# Side-chain changes in an antibody Fv against a small ubiquitin-related modifier

The target is the small ubiquitin-related modifier from Solanum.

Target sequence: MSENRSPVDETTTIEIHVQSQDGSIIIFNVSPDTIIKKIFMIYCKKKQMDYKTVRFLFDGKRASPTKTIDEIGLKNGDQIVVVLHQDGGGFTN

Starting Fv, numbered sequentially along each chain: VH: QVQLVQSGAEVKKPGASVKVSCKASGYTFTSDVMNWVRQAPGQGLEWMGEIFVGWGISGYDEKFQGRVTMTRDTSISTAYMELSRLRSDDTAVYYCARDSQESRTPLDYWGQGTTVTVSS VL: DIQMTQSPSFLSASVGDRVTITCRASQSVTNLLAWYQQKPEKAPKRLIYKASNLESGVPSRFSGSGSGTEFTLTISSLQPEDFATYYCQQSAGYPYTFGQGTKLEIK

Modelled complex:
Amino acid sequence: MSENRSPVDETTTIEIHVQSQDGSIIIFNVSPDTIIKKIFMIYCKKKQMDYKTVRFLFDGKRASPTKTIDEIGLKNGDQIVVVLHQDGGGFTN
Amino acid sequence: QVQLVQSGAEVKKPGASVKVSCKASGYTFTSDVMNWVRQAPGQGLEWMGEIFVGWGISGYDEKFQGRVTMTRDTSISTAYMELSRLRSDDTAVYYCARDSQESRTPLDYWGQGTTVTVSS
Amino acid sequence: DIQMTQSPSFLSASVGDRVTITCRASQSVTNLLAWYQQKPEKAPKRLIYKASNLESGVPSRFSGSGSGTEFTLTISSLQPEDFATYYCQQSAGYPYTFGQGTKLEIK
């Protein structure tokens, strides 16, 4: 597994804020080419939540887990909101 | 058994940077999280941030954002914390401490600490 | 930040005493609370995780309880080697924060 290394300019990392419904926030420092699902999986691990029981929203819409930070359009300091997956909502995991 | 061995004491001048290393053994380094915690003389404990070793993703306390960088070299099972633009109030013992892989809770094993002294 | 407040800040007790240290959080941390023991010139040692789970190798005289905003660490029969500073720590939100510490002196 290769890491982003010495050519990476410090200005290419950005803060992504992930907020739960209780108001707590976790701030991740990531490169824009990071697949966003990595952040979601880390968040769930830290909160001891099952990934299948939650959804991650950007601008009120589900953030596609297979896209990079850049592809989603997230900028430095942008917020992702975590909500419970509602069975009545008809979502698939 | 789990061991975290840190680099030796450092003396720095204000404005300089310091990079502390933490060599891990006795567990799967790449599947874990490494935290950094500091303690100023006579003071309590202050969490600085963490790095998710496998992916190199970090999260910092906002007060250190912009001055701290947490990295690792997985080929030698070593985590690093670099603090830049040092001030005298950065004088502290700096600890690395990992997450428990079993319970997924932070700070179950600690390194021996690295004293960093910042003085004119 | 989630503020963690310990009481008492100092405690003096005799060998054999039952000792209780409390920790209060400024908002719920669920059970994501740990207790640490630190002796002079040494790294902290984790005693309790998830409020009540005893770390392997920690004597059974140590126990933790609580959830939400109030937590206690109890030493059921104080021993001379328990002279130390004790810290609680939450991991429910960034930044992780510690209580200010409780210095325990043995008479």

Every structure and outcome here is a computed prediction, with nothing measured in a lab.

## Trial 1

What follows from changing W to K at position 55 of VH?

Result: The variant underperforms the starting baseline in silico. W55, in CDR-H2, rests against target helix residues K38 and I42, while the lysine variant has no reliable placement. Losing the broad ring and bringing positive charge near target K38 may both hurt.

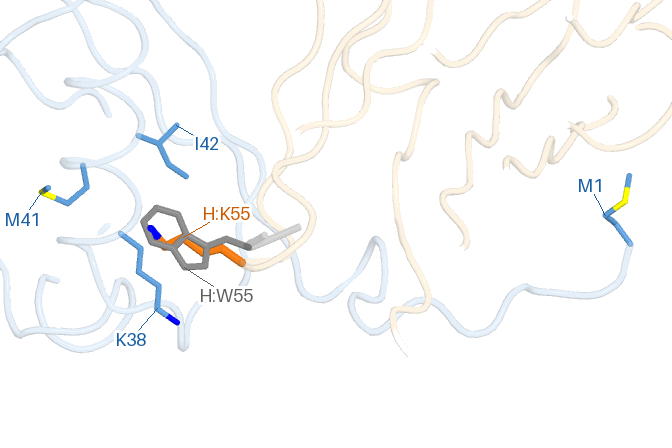
VH W to K at position 55, with the old side chain gray, the new one orange, and target residues including K38 and I42 blue. Here and below, any dashes link polar atoms that lie close in one sampled model; the discussion ignores those that don't recur across predictions.

## Trial 2

How does Y to R at position 94 of VL fare?

Result: The modelled interface deteriorates. Y94, in CDR-L3, lies against target strand residues I26 and I27. With arginine the complex is uncertain, perhaps because a charged group suits these nonpolar neighbours poorly.

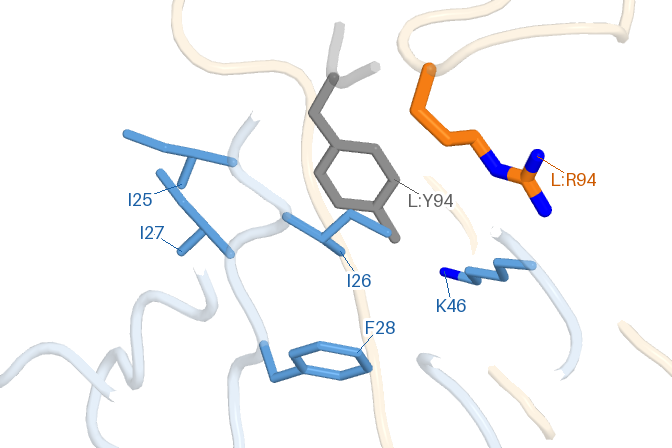
VL Y to R at position 94, near target I26, I27 and K46.

## Trial 3

What does F to Y at position 52 of VH do?

Result: It outperforms the baseline in silico and is carried forward. F52, in CDR-H2, contacts target F28, I42 and K46. Tyrosine gives up F28 but adds a hydrogen bond to K46, plausibly through its hydroxyl. The binder also shifts, losing contacts from other loops to target K45, K47 and Q48, so that bond may be only part of the explanation.

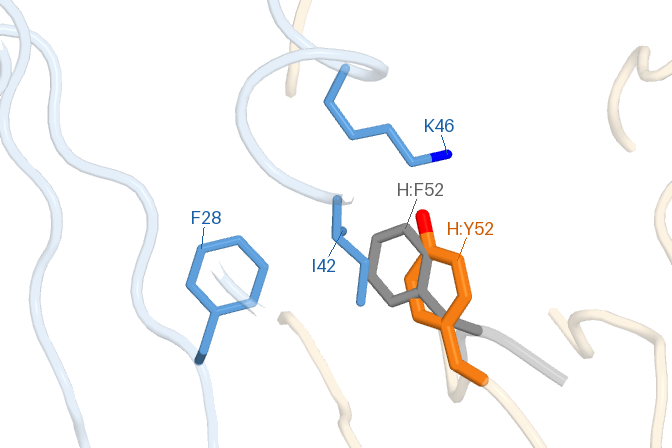
VH F to Y at position 52, with target F28, I42 and K46.

## Trial 4

What is the effect of S to G at position 58 of VH?

Result: The modelled interface deteriorates sharply. S58, in CDR-H2, forms a backbone-to-backbone hydrogen bond with target N29. Glycine could in principle do the same, yet no dependable arrangement emerges, suggesting that serine helps maintain the local shape.

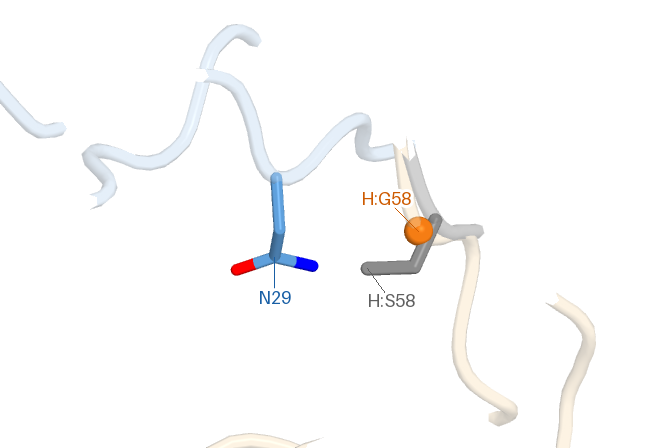
VH S to G at position 58, beside target N29.

## Trial 5

How does the design respond to G to N at position 56 of VH?

Result: The modelled interface improves, and the change joins the baseline. This CDR-H2 glycine only grazes target N29, while asparagine also brushes T13 and V30. Such faint contacts do not clearly explain the gain.

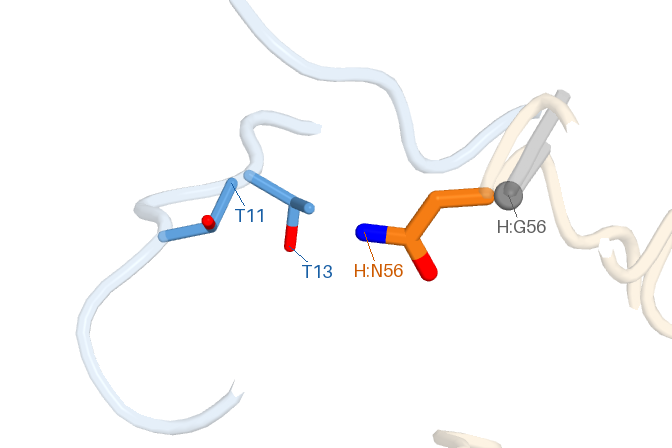
VH G to N at position 56, with target T11 and T13.

## Trial 6

On this baseline, what comes of Y to R at position 94 of VL?

Result: It underperforms in silico by a wide margin. Tyrosine now sits against target I26 and K46, and arginine again leaves the docking unresolved. Lost aromatic packing and repulsion from the lysine are plausible causes.

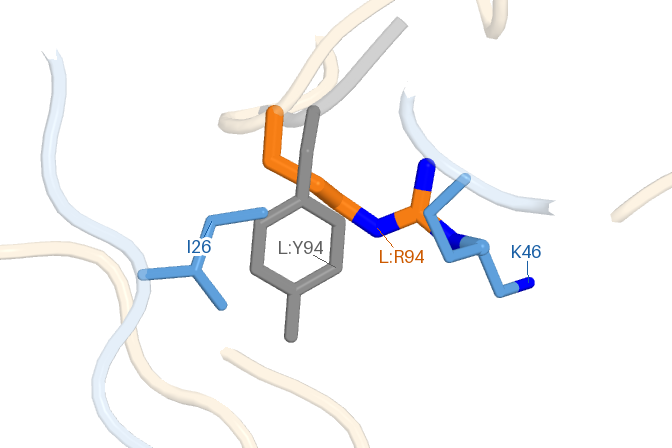
VL Y to R at position 94, with target I26 and K46.

## Trial 7

What happens when S to R at position 58 of VH accompanies G to D at position 93 of VL?

Result: The pair underperforms the baseline in silico. VH R58 keeps the backbone bond to target N29 and also leans on that residue. In CDR-L3, G93 scarcely reaches target K46, whereas D93 forms a salt bridge with target K47. VH Y52 gains packing against target K46, and VH Q65 a hydrogen bond to target N29. These added contacts do not explain the decline, and neither change can be singled out.

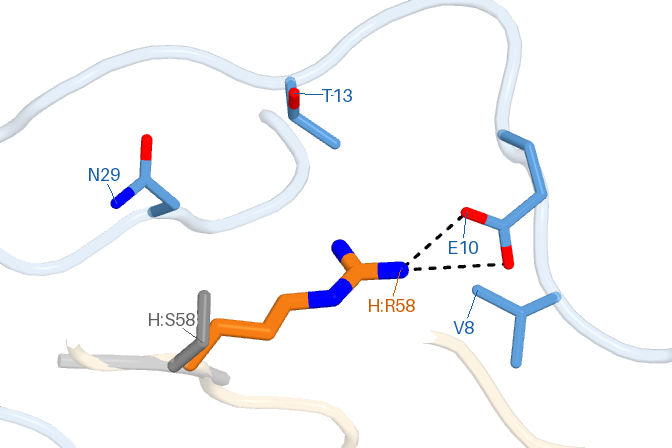
VH S to R at position 58, near target E10, T13 and N29.

## Trial 8

Where does I to L at position 57 of VH lead?

Result: The modelled interface deteriorates greatly. I57, in CDR-H2, nestles among target V30, T34 and I42, but the leucine variant cannot be placed with confidence. Both residues are hydrophobic and equal in size, so isoleucine's branching probably matters.

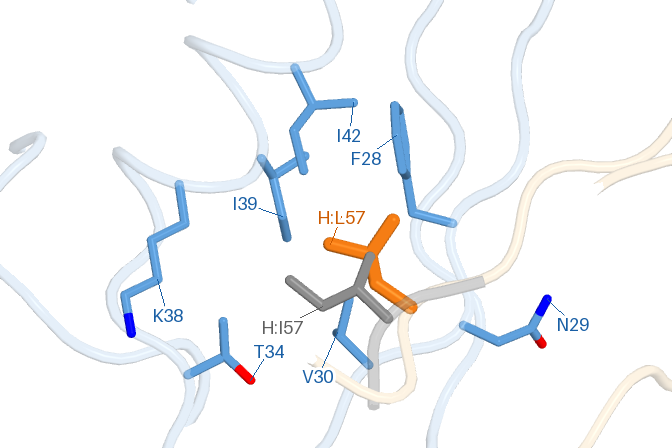
VH I to L at position 57, among target residues including V30, T34 and I42.

## Trial 9

What about S to N at position 58 of VH?

Result: This variant heavily underperforms in silico. Serine's backbone pairing with target N29 gives way to an uncertain complex. Since glycine also does poorly, the site may need a side chain of about serine's size.

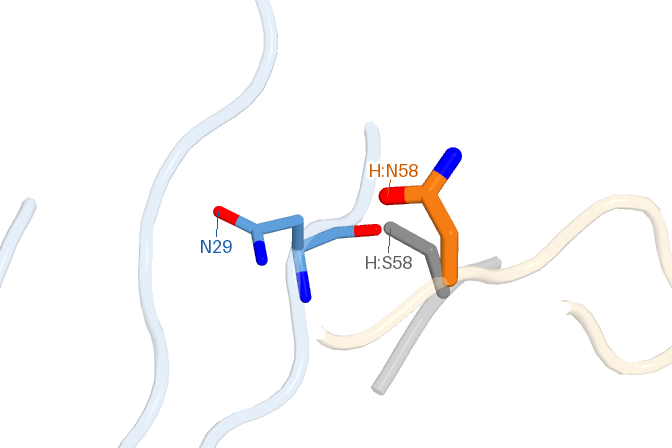
VH S to N at position 58, beside target N29.

## Trial 10

How do I to H at position 57 of VH and Y to W at position 94 of VL fare together?

Result: The modelled interface deteriorates severely. In the baseline, VH I57 meets target V30, T34 and I42, and VL Y94 meets target I26 and K46. The variant has no trustworthy docking. Histidine's polarity, tryptophan's bulk or both could be responsible.

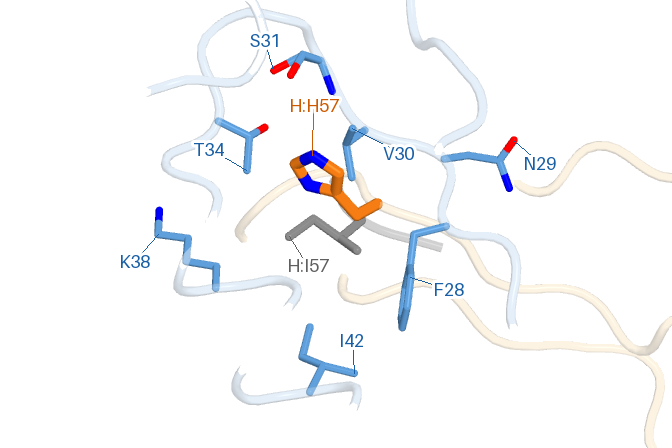
VH I to H at position 57, overlaid on the baseline pose near target V30, T34 and I42.

## Trial 11

What if VH takes both Y to L at position 52 and I to M at position 57?

Result: In silico, the combination underperforms substantially. Both original residues press against target I42, with I57 also reaching target V30 and T34. The variant's position is unclear. Replacing a ring and a compact branched side chain may loosen this shared patch, though the effects cannot be separated.

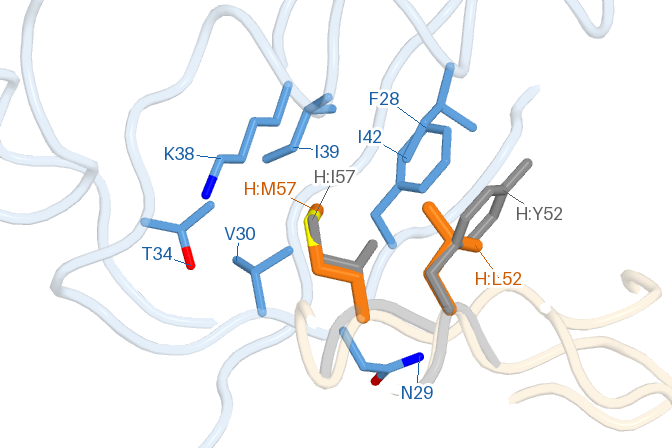
VH Y to L at position 52 and I to M at position 57, overlaid on the baseline pose near target F28, V30, T34 and I42.

## Trial 12

What does A to V at position 92 of VL bring?

Result: The modelled interface deteriorates. A92, in CDR-L3, fits against target Q48, while valine only skims K45, K46 and Q48. The larger side chain may keep the loop from settling close.

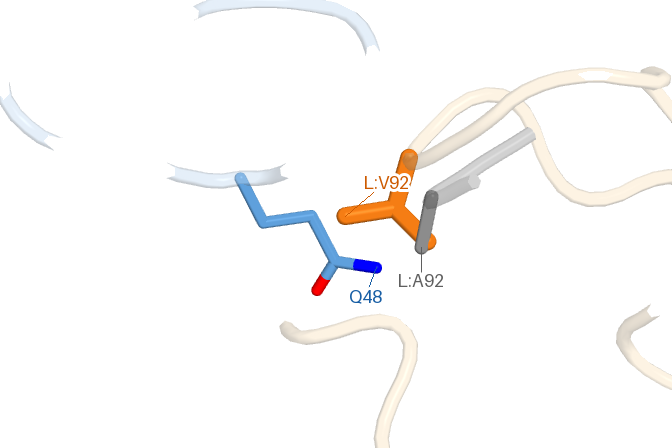
VL A to V at position 92, beside target Q48.

## Trial 13

How does T to K at position 30 of VL compare with the baseline?

Result: It outperforms in silico and becomes the baseline. Old and new residues alike make only glancing contact from CDR-L1 to target Q48, leaving the gain unexplained.

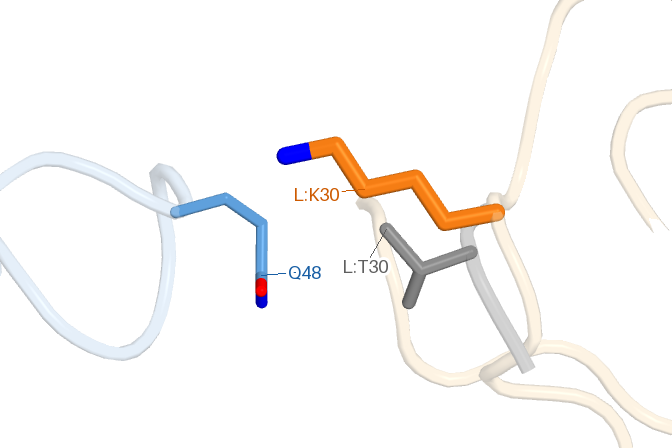
VL T to K at position 30, beside target Q48.

## Trial 14

What follows from R to N at position 104 of VH?

Result: The variant underperforms in silico. R104, in CDR-H3, hardly contacts target K45, whereas asparagine hydrogen-bonds to it. Removing a like charge and adding a bond would seem helpful, so the contacts do not account for this outcome.

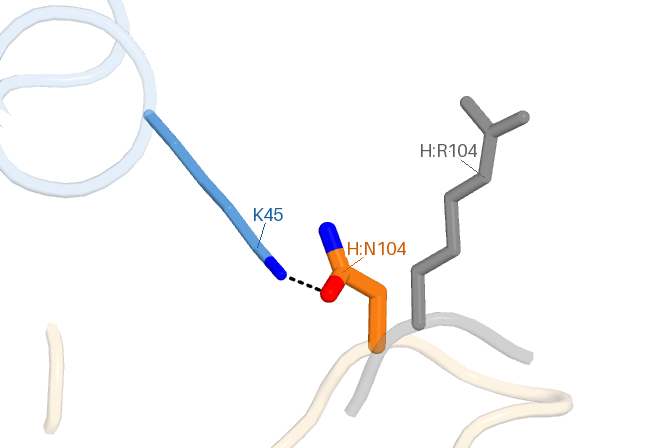
VH R to N at position 104, beside target K45.

## Trial 15

What happens when VL takes K to Y at position 30 and A to G at position 92?

Result: The modelled interface improves, and both changes are kept. Y30 lies against target Q48, which lysine only brushes. G92, like alanine in this baseline, stays at the fringe of target K46 and Q48. Hydrogen bonds also form between VH Y52 and target K46, and between the VL S91 backbone and target Q48. The ring may supply packing while glycine makes room, but neither change is tested alone.

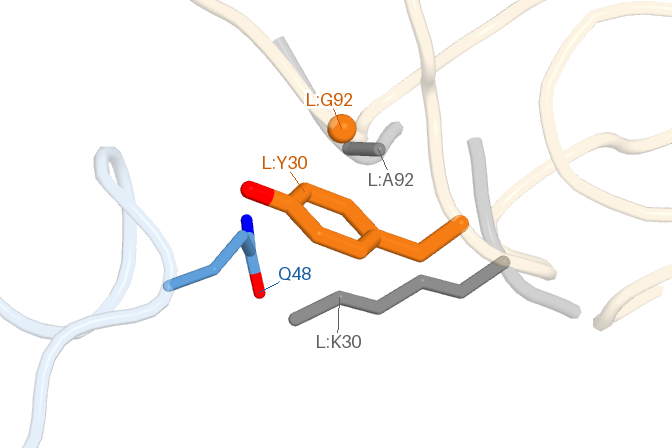
VL K to Y at position 30 and A to G at position 92, with target Q48.

## The overall best design

The trial 15 design is the best, far outperforming the start in silico with a confidently predicted interface. It carries VH Y52 and N56, and VL Y30 and G92.

Final sequence: VH: QVQLVQSGAEVKKPGASVKVSCKASGYTFTSDVMNWVRQAPGQGLEWMGEIYVGWNISGYDEKFQGRVTMTRDTSISTAYMELSRLRSDDTAVYYCARDSQESRTPLDYWGQGTTVTVSS VL: DIQMTQSPSFLSASVGDRVTITCRASQSVYNLLAWYQQKPEKAPKRLIYKASNLESGVPSRFSGSGSGTEFTLTISSLQPEDFATYYCQQSGGYPYTFGQGTKLEIK

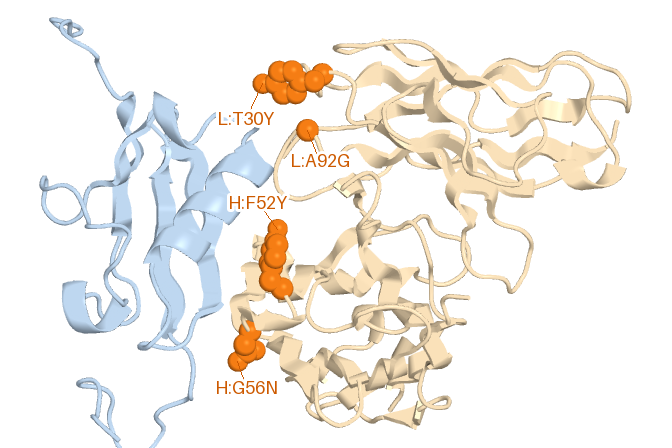
The whole final complex, with the target pale blue, the binder pale orange and side chains that differ from the start as orange spheres.

## What this target wants from a binder

The predictions favor aromatic and precisely shaped hydrophobic side chains around target I42: VH Y52, VH W55, which also covers target K38, and VH I57, which reaches target F28, V30 and T34. Target K46 is best met by an acid and tyrosines, with a salt bridge from VH E50, hydrogen bonds from VH Y52 and VL Y96, and packing from VL Y94, which also covers target I26.

Along the target's strands, the favored design pairs the VH S58 backbone with target N29, supported by framework residues VH Y60 at target N29 and VH Q65 at target E15 and I27. Around target Q48, it uses packing from VL Y30 and L32, a backbone bond from VL S91 and a small residue at VL 92. Asparagine at VH 56 and arginine at VH 104 are preferred to the alternatives tried, for unclear reasons.

The predictions argue against positive side chains in place of VH W55 or VL Y94, even conservative replacements of VH I57 or S58, and valine at VL 92. An added salt bridge or hydrogen bond does not by itself ensure a better modelled interface.